# Antibody variants against 2,4-dihydroxyhept-2-ene-1,7-dioic acid aldolase

The target is 2,4-dihydroxyhept-2-ene-1,7-dioic acid aldolase from Gammaproteobacteria, or possibly one domain of it.

Target sequence: MNHHVTTQIQTPDGSKYLRHLCKHFNHKVQAEWDDQQGRVFFDMGTCAFHATESMLTIECQAASDEALEVVKDIVKSHFDRFARREAVELTWGTTG

Starting antibody Fv, numbered sequentially along each of VH and VL: VH: EVQLVQSGAEVKKPGESLKISCKGSGYTFTLLEIGWVRQMPGKGLEWMGMIGLKRLPTYYSEKFKVQVTISADKSISTAYLQWSSLKASDTAMYYCARMDFPAGWAMDYWGQGTLVTVSS VL: DIVMTQTPLSLSVTPGQPASISCRSSQSVLFSNVYNKLHWYLQKPGQSPQLLIYEASNRASGVPDRFSGSGSGTDFTLKISRVEAEDVGVYYCMQILSLPYTFGQGTKVEIK

The predicted pose of the binder on its target:
Amino acid sequence: MNHHVTTQIQTPDGSKYLRHLCKHFNHKVQAEWDDQQGRVFFDMGTCAFHATESMLTIECQAASDEALEVVKDIVKSHFDRFARREAVELTWGTTG
Amino acid sequence: EVQLVQSGAEVKKPGESLKISCKGSGYTFTLLEIGWVRQMPGKGLEWMGMIGLKRLPTYYSEKFKVQVTISADKSISTAYLQWSSLKASDTAMYYCARMDFPAGWAMDYWGQGTLVTVSS
Amino acid sequence: DIVMTQTPLSLSVTPGQPASISCRSSQSVLFSNVYNKLHWYLQKPGQSPQLLIYEASNRASGVPDRFSGSGSGTDFTLKISRVEAEDVGVYYCMQILSLPYTFGQGTKVEIK
């Protein structure tokens, strides 16, 4: 995949969000995870997750900018909903 | 014991169709991905694509995207690689391999390979 | 696509001596500053490839401790501390950070 985006979210709850997101997406698409790493295989792209005690890293990939925007929107909308009580919001950045 | 057993060698002519198989055993087949790897005679390894076995999503290297179809039948723990119209340039060894999540999605178990020969 | 470049492409080693193989990626394969999505495989003559090292430095099950991996980001090394006859074959690095996943060209290791 030639199109990618990354974000890092400062949070003590990264593993909680990782597991919650991966478990939720696994109802509709393939996802695999443990307490520290996860990957979700959407039809139009993929996302990888890594949680430490202080950080959640999310990197998504797609074959086109259009597909990447779809993946970004799916992940952001679900993360922001899961994290609203902690006042944490996902803001996408760029690697590199 | 984890095993991936591939279908036997094939000798085909250009324009013919072909479907080769990879049957997994010794683990829960639907929990992990199956990847396909091509090795042309005397050459290195090329990743072709993969299939998730829970909901059957497929991911292809762009080089192979219109050349082959990856599929699976979960009821018999089998993944497939399929050509609708073979070319002489498809002559190669084809491996399937399990992508193992605990090992960072490395290909930890490989099939024995299926040699496909396409010649006039 | 991330290009994986191995050096040397061929290596001839006296039994019992060390061997070292380099793998360089055109882009970093480091995920989240922790996980190098770089694996090493060995294909012995006439056999399927087998996993040696996953995520740059972790030996796969059953792999002897004379094999070690190191490096991060774009530069990786596989070392064999004392080469044995059973170690002959072609060694490949592979990245799985970015689709499509890609192999290096391979390094053929032979015994002198």
């Amino acid at each position: 995949m030639n199109h990618h985006v990354t974000t890092q979210i400062q949070t003590p709850d990264g593993s909680k969000y990782l597991r919650h997101l991966c478990k939720h997406f696994n109802h509709k698409v393939q996802a695999e995870w443990d307490d520290q790493q996860g990957r979700v295989f959407f039809d139009m792209g993929t996302c990888a997750f890594h949680a430490t005690e202080s950080m959640l890293t999310i990197e998504c990939q797609a074959a086109s900018d259009e597909a990447l925007e779809v993946v970004k929107d799916i992940v952001k909308s679900h993360f922001d909903r899961f994290a609203r009580r902690e006042a944490v919001e996902l803001t996408w950045g760029t690697t590199g | 014991e984890v095993q991936l057993v591939q279908s036997g060698a094939e000798v085909k002519k250009p324009g013919e169709s072909l479907k080769i198989s990879c049957k997994g055993s010794g683990y829960t087949f639907t929990l992990l991905e199956i990847g396909w790897v091509r090795q042309m005679p005397g050459k290195g390894l090329e990743w072709m694509g993969m299939i998730g076995l829970k909901r059957l999503p497929t991911y292809y290297s762009e080089k192979f995207k219109v050349q082959v179809t990856i599929s699976a039948d979960k009821s018999i723990s089998t993944a497939y690689l399929q050509w609708s119209s073979l070319k002489a340039s498809d002559t190669a060894m084809y491996y399937c391999a399990r992508m193992d999540f605990p090992a960072g999605w490395a290909m930890d178990y490989w099939g024995q390979g299926t040699l496909v020969t396409v010649s006039s | 696509d991330i290009v994986m470049t191995q050096t040397p492409l061929s290596l001839s080693v006296t039994p019992g001596q060390p061997a070292s193989i380099s793998c360089r990626s055109s882009q970093s394969v480091l995920f989240s500053n922790v996980y190098n999505k770089l694996h090493w495989y060995l294909q012995k003559p006439g056999q399927s490839p087998q996993l040696l090292i996953y995520e740059a430095s972790n030996r796969a099950s059953g792999v002897p401790d004379r094999f070690s991996g190191s490096g991060s980001g774009t530069d990786f090394t596989l070392k064999i501390s004392r080469v044995e006859a059973e170690d002959v074959g072609v060694y490949y690095c592979m990245q799985i950070l970015s689709l499509p996943y890609t192999f290096g060209q391979g390094t053929k290791v032979e015994i002198k």

All structures and binding changes described here are computational predictions rather than experimental observations.

## The VH loops near target Phe41 and Glu32

The first design makes the mutation VH P57Y, which is expected to enhance affinity. VH Pro57, in CDR-H2, only grazes target Gln30. Tyrosine reaches across to target Phe41, Phe42 and Asp43 and hydrogen-bonds to the Phe42 backbone. Its broader coverage plausibly outweighs what is lost nearby: the hydrogen bond from VH Glu33 to target Gln30, and the packing of VH Tyr59 against target Phe41. This design becomes the parent, the sequence on which further mutations are made.

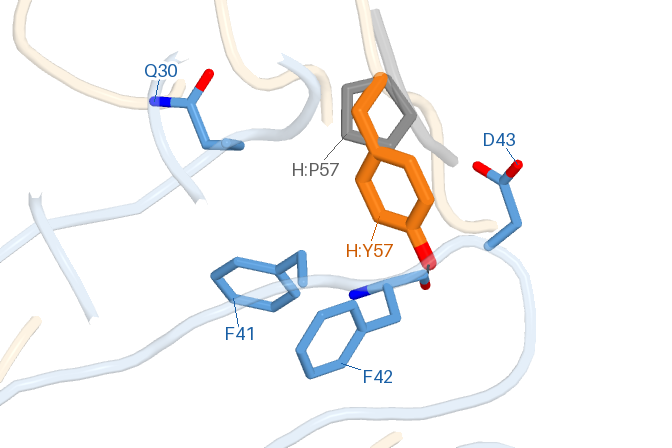
VH P57Y with target Gln30, Phe41, Phe42 and Asp43, showing the old side chain in gray, the new one in orange and target residues in blue. Only one of the repeated predictions is pictured each time, with dashes for its possible hydrogen bonds; a bond that most other predictions lack is treated as absent in the text.

Combining VH E33P with VL K37Y makes the modelled interaction much stronger. VH Glu33, in CDR-H1, forms a salt bridge with target Arg39 but also sits near the like charge of target Glu32. Proline gives up the bridge and rests against Glu32, which may relieve repulsion. In CDR-L1, VL Tyr37 hydrogen-bonds to target Gln37, as the lysine does. Elsewhere, the VL Ile96 backbone gains a hydrogen bond to target Arg39, while VH Tyr57 loses its bond to target Phe42. The credit cannot be divided between the mutations, and both are carried forward.

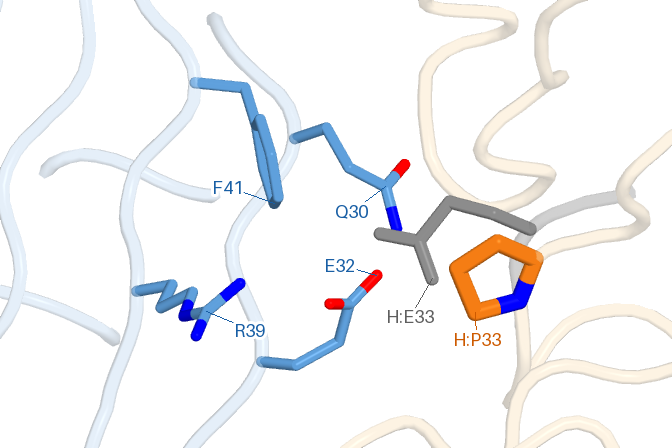
VH E33P beside target Gln30, Glu32, Arg39 and Phe41.

## CDR-H3 and the VL loops along the target's strands

The next design pairs VH W105P with VL S98D, and predicted binding is greatly reduced. In the parent, VH Trp105 of CDR-H3 lies against target Glu32 and Arg39 and hydrogen-bonds to Glu32. VL Ser98 of CDR-L3 hydrogen-bonds to target Gln61 and the backbone of target Met1. The variant cannot be placed reliably on the target, so its contacts are unknown. Proline removes a large ring and restricts the backbone, while aspartate cannot donate a hydrogen bond as the serine hydroxyl does. Either could be responsible, and neither is kept.

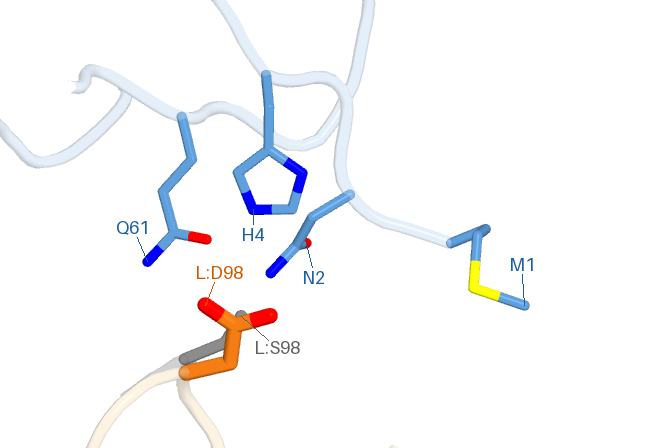
VL S98D with target Met1, Asn2, His4 and Gln61.

Together, VH F101M and VL F31M are predicted to be severely damaging. VH Phe101, in CDR-H3, covers target Glu32, Trp33 and Asp34, and VL Phe31, in CDR-L1, covers target Ala48, Phe49, His50 and Glu59. Methionine is also hydrophobic, but its flexible chain may be a poor substitute for a flat, rigid ring. The modelled complex is too uncertain to confirm this, and the design does not separate the mutations. The parent stays.

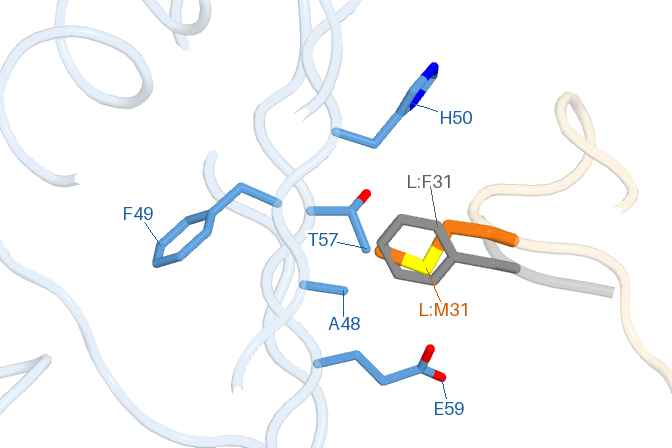
VL F31M alongside target Ala48, Phe49, His50, Thr57 and Glu59.

## CDR-H2 beside the target's helix

VH R55G is expected to help affinity. The arginine hydrogen-bonds to the backbone of target Asn26 and His27 and lies along the target from His27 to Gln30, whereas glycine merely brushes target Lys28. These local losses do not explain the outcome, but the neighbours may. The VH Leu31 backbone gains a hydrogen bond to target Gln30, VH Pro33 settles against the same residue, and VH Lys54 bonds to the backbone of target Asn26, although VH Tyr57 loses some packing. A small, flexible residue perhaps lets the loops seat more comfortably. This design is the new parent.

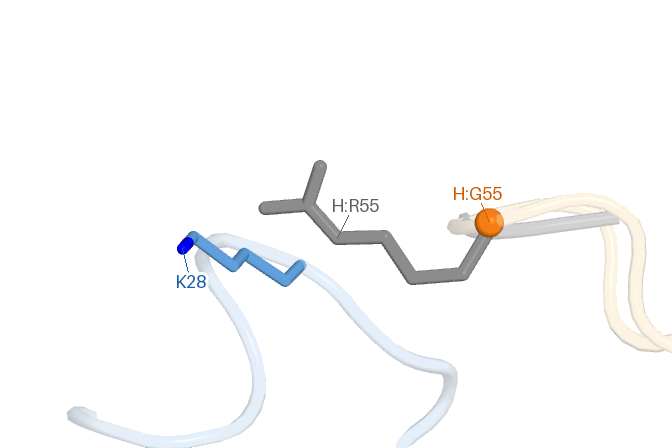
VH R55G near target Lys28, with the old binder laid onto the new pose.

## Around target Arg39

With VH W105L, the modelled interaction gets weaker. Leucine touches target Arg39 and Phe41, but it lacks the tryptophan's packing and hydrogen bond with target Glu32. A new hydrogen bond from VL Glu55 to target Gln37 apparently does not compensate. The position seems to need more than hydrophobicity, probably the breadth of the indole ring, its NH donor, or both. Tryptophan is retained.

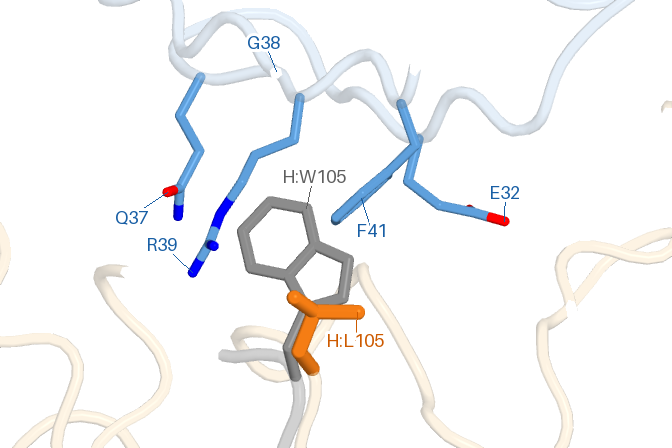
VH W105L among target Glu32, Gln37, Gly38, Arg39 and Phe41.

VL I96T, in CDR-L3, improves predicted binding. Both residues hydrogen-bond to target Arg39 through their backbone, so the direct contact does not account for the difference. The smaller, more polar side chain may instead let nearby residues adjust. VH Trp105 and VL Leu99 now pack against target Phe41, and VH Leu32 against target Glu32, though VH Lys54 loses its bond to target Asn26. The mutation joins the parent.

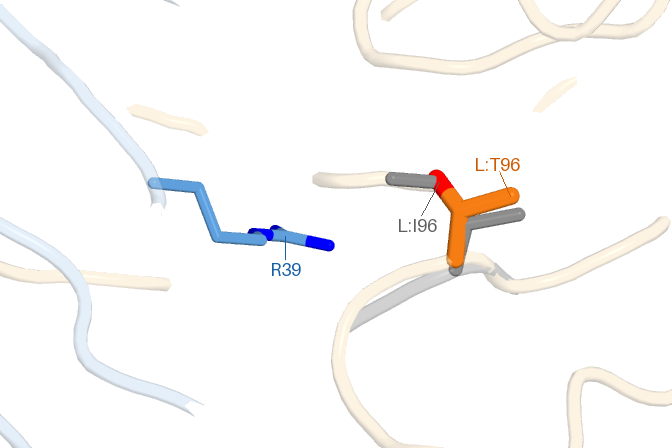
VL I96T next to target Arg39.

## The target's Gln30 to Asp34 stretch and His50 patch

VH L53D combined with VL F31L is expected to reduce affinity sharply. VH Leu53, in CDR-H2, hydrogen-bonds to target Gln30 through its backbone, while VL Phe31 rests on target Ala48, Phe49 and His50. No dependable arrangement emerges for the variant. Placing a charge at a hydrophobic position could be costly, as could removing the ring. The earlier design lacking VL Phe31 also carries another mutation, so the importance of that ring remains unproven. The parent is unchanged.

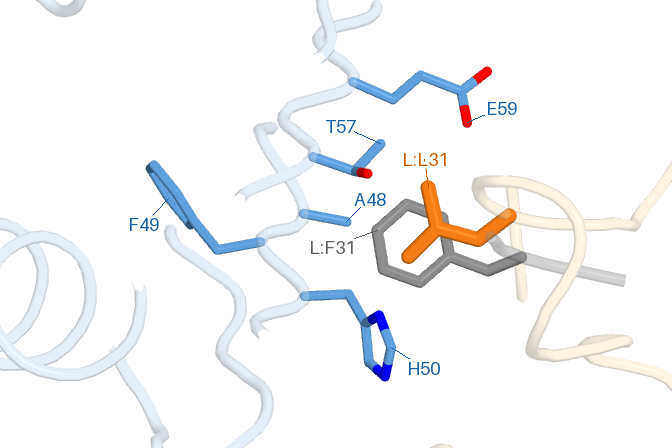
VL F31L with target Ala48, Phe49, His50, Thr57 and Glu59.

For VH F101R, predicted binding falls steeply. Arginine still lies against target Glu32 and Trp33 and even forms a salt bridge with target Asp34, but the phenylalanine's packing against target Asp34 and Gln37 is gone. Charged groups pay a price for shedding water, and here the salt bridge seems unable to cover both that price and the loss of the ring. Phenylalanine stays.

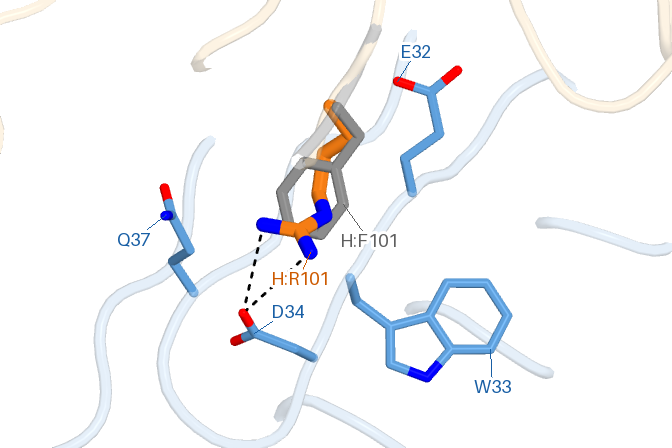
VH F101R beside target Glu32, Trp33, Asp34 and Gln37.

VH L53F is expected to hurt affinity. The backbone hydrogen bond to target Gln30 persists, and the larger side chain adds no contact of its own. Instead, the contacts of CDR-H1 change: VH Leu31 and Pro33 let go of target Gln30, and VH Leu32 leaves target Glu32. VH Pro33 now meets Glu32, and VH Tyr57 gains packing on target Gln30 and Phe41. The extra bulk may push the loops into a less favorable arrangement, and the mutation is dropped.

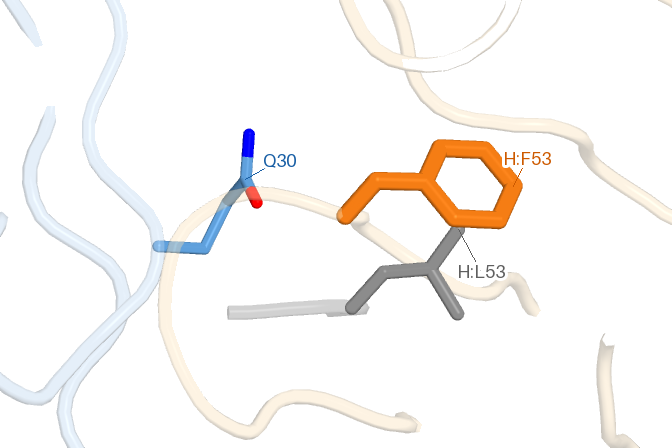
VH L53F near target Gln30.

## From the target's N-terminus across its strands

The modelled interaction gets far weaker with VL P100E. This CDR-L3 proline has only a glancing contact with target Met1, and glutamate finds no stable partner. The CDR-H1 contacts change as they do with VH L53F, and VH Tyr57 picks up target Lys28. Such distant effects suggest that proline maintains a loop shape on which the wider fit depends. The parent keeps it.

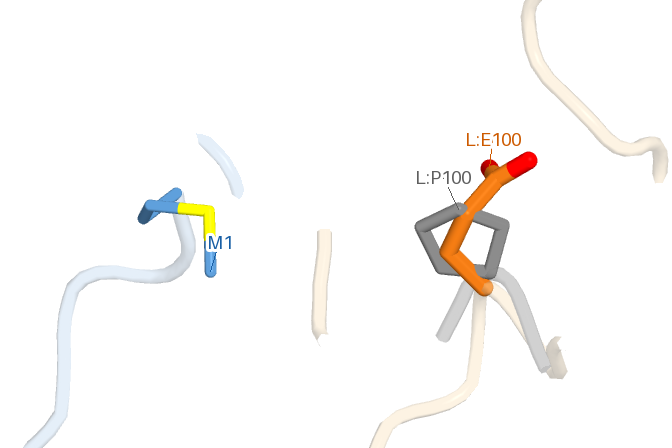
VL P100E with target Met1.

VH Y59F, in CDR-H2, is predicted to be damaging. The ring still sits against target Phe41 and Phe42, but without the hydroxyl it cannot hydrogen-bond to their backbone. Since no other contact changes, those hydrogen bonds are the likely reason that tyrosine is preferred, and it remains in the parent.

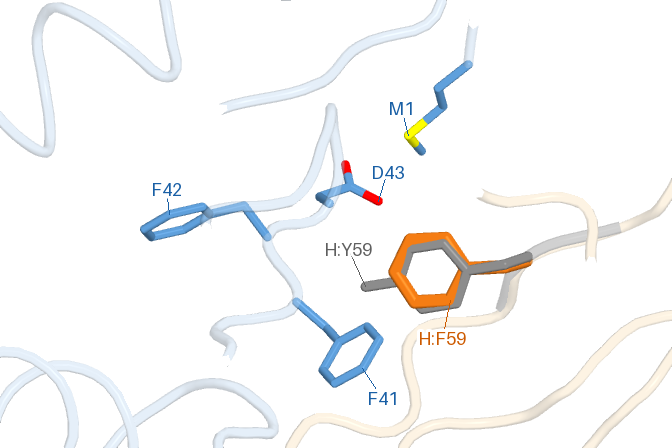
VH Y59F alongside target Met1, Phe41, Phe42 and Asp43.

Predicted binding is reduced by VL L97D, in CDR-L3. The backbone keeps its hydrogen bond to target Gln61, but the new carboxylate lies close to target Glu59, where repulsion is likely. The CDR-H1 contacts with target Gln30 also disappear, so the cost may not be entirely local. The design is set aside.

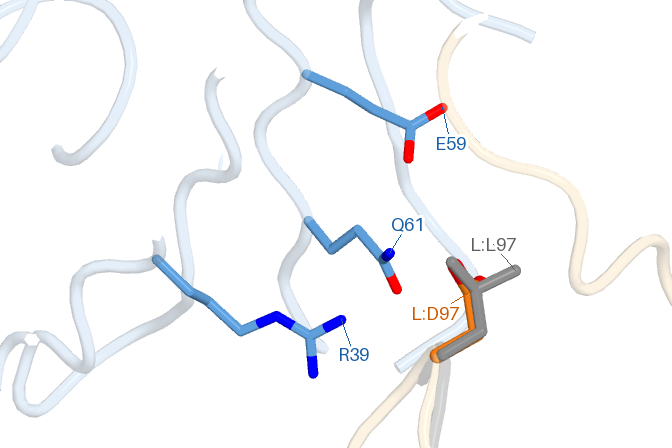
VL L97D among target Arg39, Glu59 and Gln61.

VL Y35L, in CDR-L1, weakens the modelled interaction. Leucine touches target Gln37 and His50, just as tyrosine does. Elsewhere, VL Phe31 gains contact with target Thr57, and VL Leu99 loses contact with target Phe41. These changes offer no clear explanation, though a flat ring may cover the patch better than a branched chain. Tyrosine is kept.

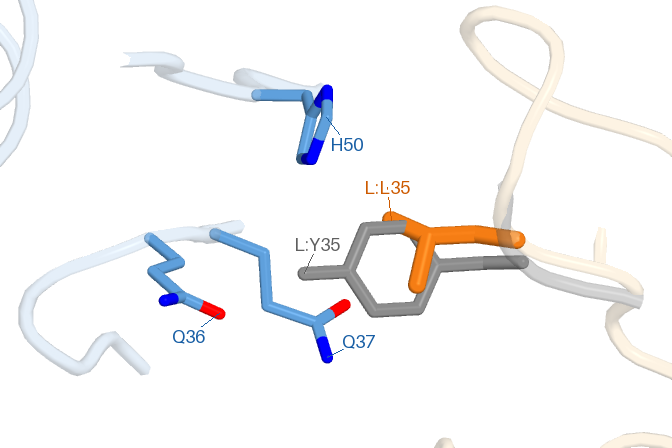
VL Y35L next to target Gln36, Gln37 and His50.

VH W105N is expected to hurt affinity badly. The parent's tryptophan hydrogen-bonds to target Glu32 and packs against target Arg39 and Phe41. Asparagine makes no such bond and scarcely reaches Arg39 or Phe41, and CDR-H1 loses contacts with target Gln30 and Glu32. Alongside the milder result for leucine, which preserves some packing, this suggests that a hydrogen-bond donor is of little use here without size and reach. The parent stands.

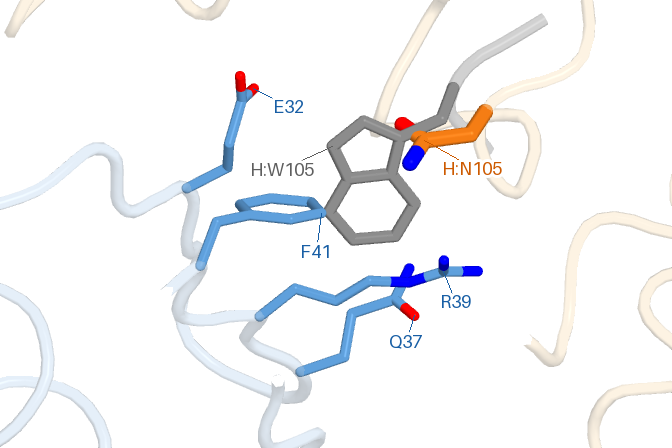
VH W105N with target Glu32, Gln37, Arg39 and Phe41.

## The whole interface

The best design carries VH E33P, R55G and P57Y together with VL K37Y and I96T. Its predicted binding is much improved over the starting antibody, and its interface is modelled with confidence.

Its sequence: VH: EVQLVQSGAEVKKPGESLKISCKGSGYTFTLLPIGWVRQMPGKGLEWMGMIGLKGLYTYYSEKFKVQVTISADKSISTAYLQWSSLKASDTAMYYCARMDFPAGWAMDYWGQGTLVTVSS VL: DIVMTQTPLSLSVTPGQPASISCRSSQSVLFSNVYNYLHWYLQKPGQSPQLLIYEASNRASGVPDRFSGSGSGTDFTLKISRVEAEDVGVYYCMQTLSLPYTFGQGTKVEIK

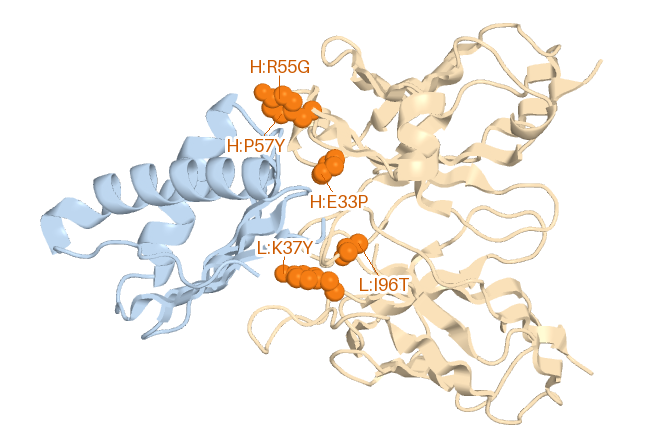
The whole final complex, with the target in pale blue, the binder in pale orange and the side chains that differ from the start as orange spheres.

The predictions favor aromatic side chains spread over the target's strands. The clearest cases are VH Phe101 over target Glu32 to Asp34, and VH Trp105 against target Arg39 and Phe41 with a hydrogen bond to Glu32. Tyrosine is preferred at VH 57, apparently for its reach, at VH 59 for its hydroxyl, and at VL 35 beside target His50. VL Phe31 and Ser98 look worth keeping, and VH Pro33 and VL Tyr37 worth adopting together, although the evidence for these comes only from paired mutations.

Where a residue contributes mainly backbone or loop shape, the predictions favor glycine at VH 55, threonine at VL 96, proline at VL 100, and leucine at VH 53 and VL 97. They argue against placing acidic side chains near target Glu59 and possibly Glu32, adding bulk at VH 53, and trading the CDR-H3 rings for smaller or charged side chains, even when a salt bridge results.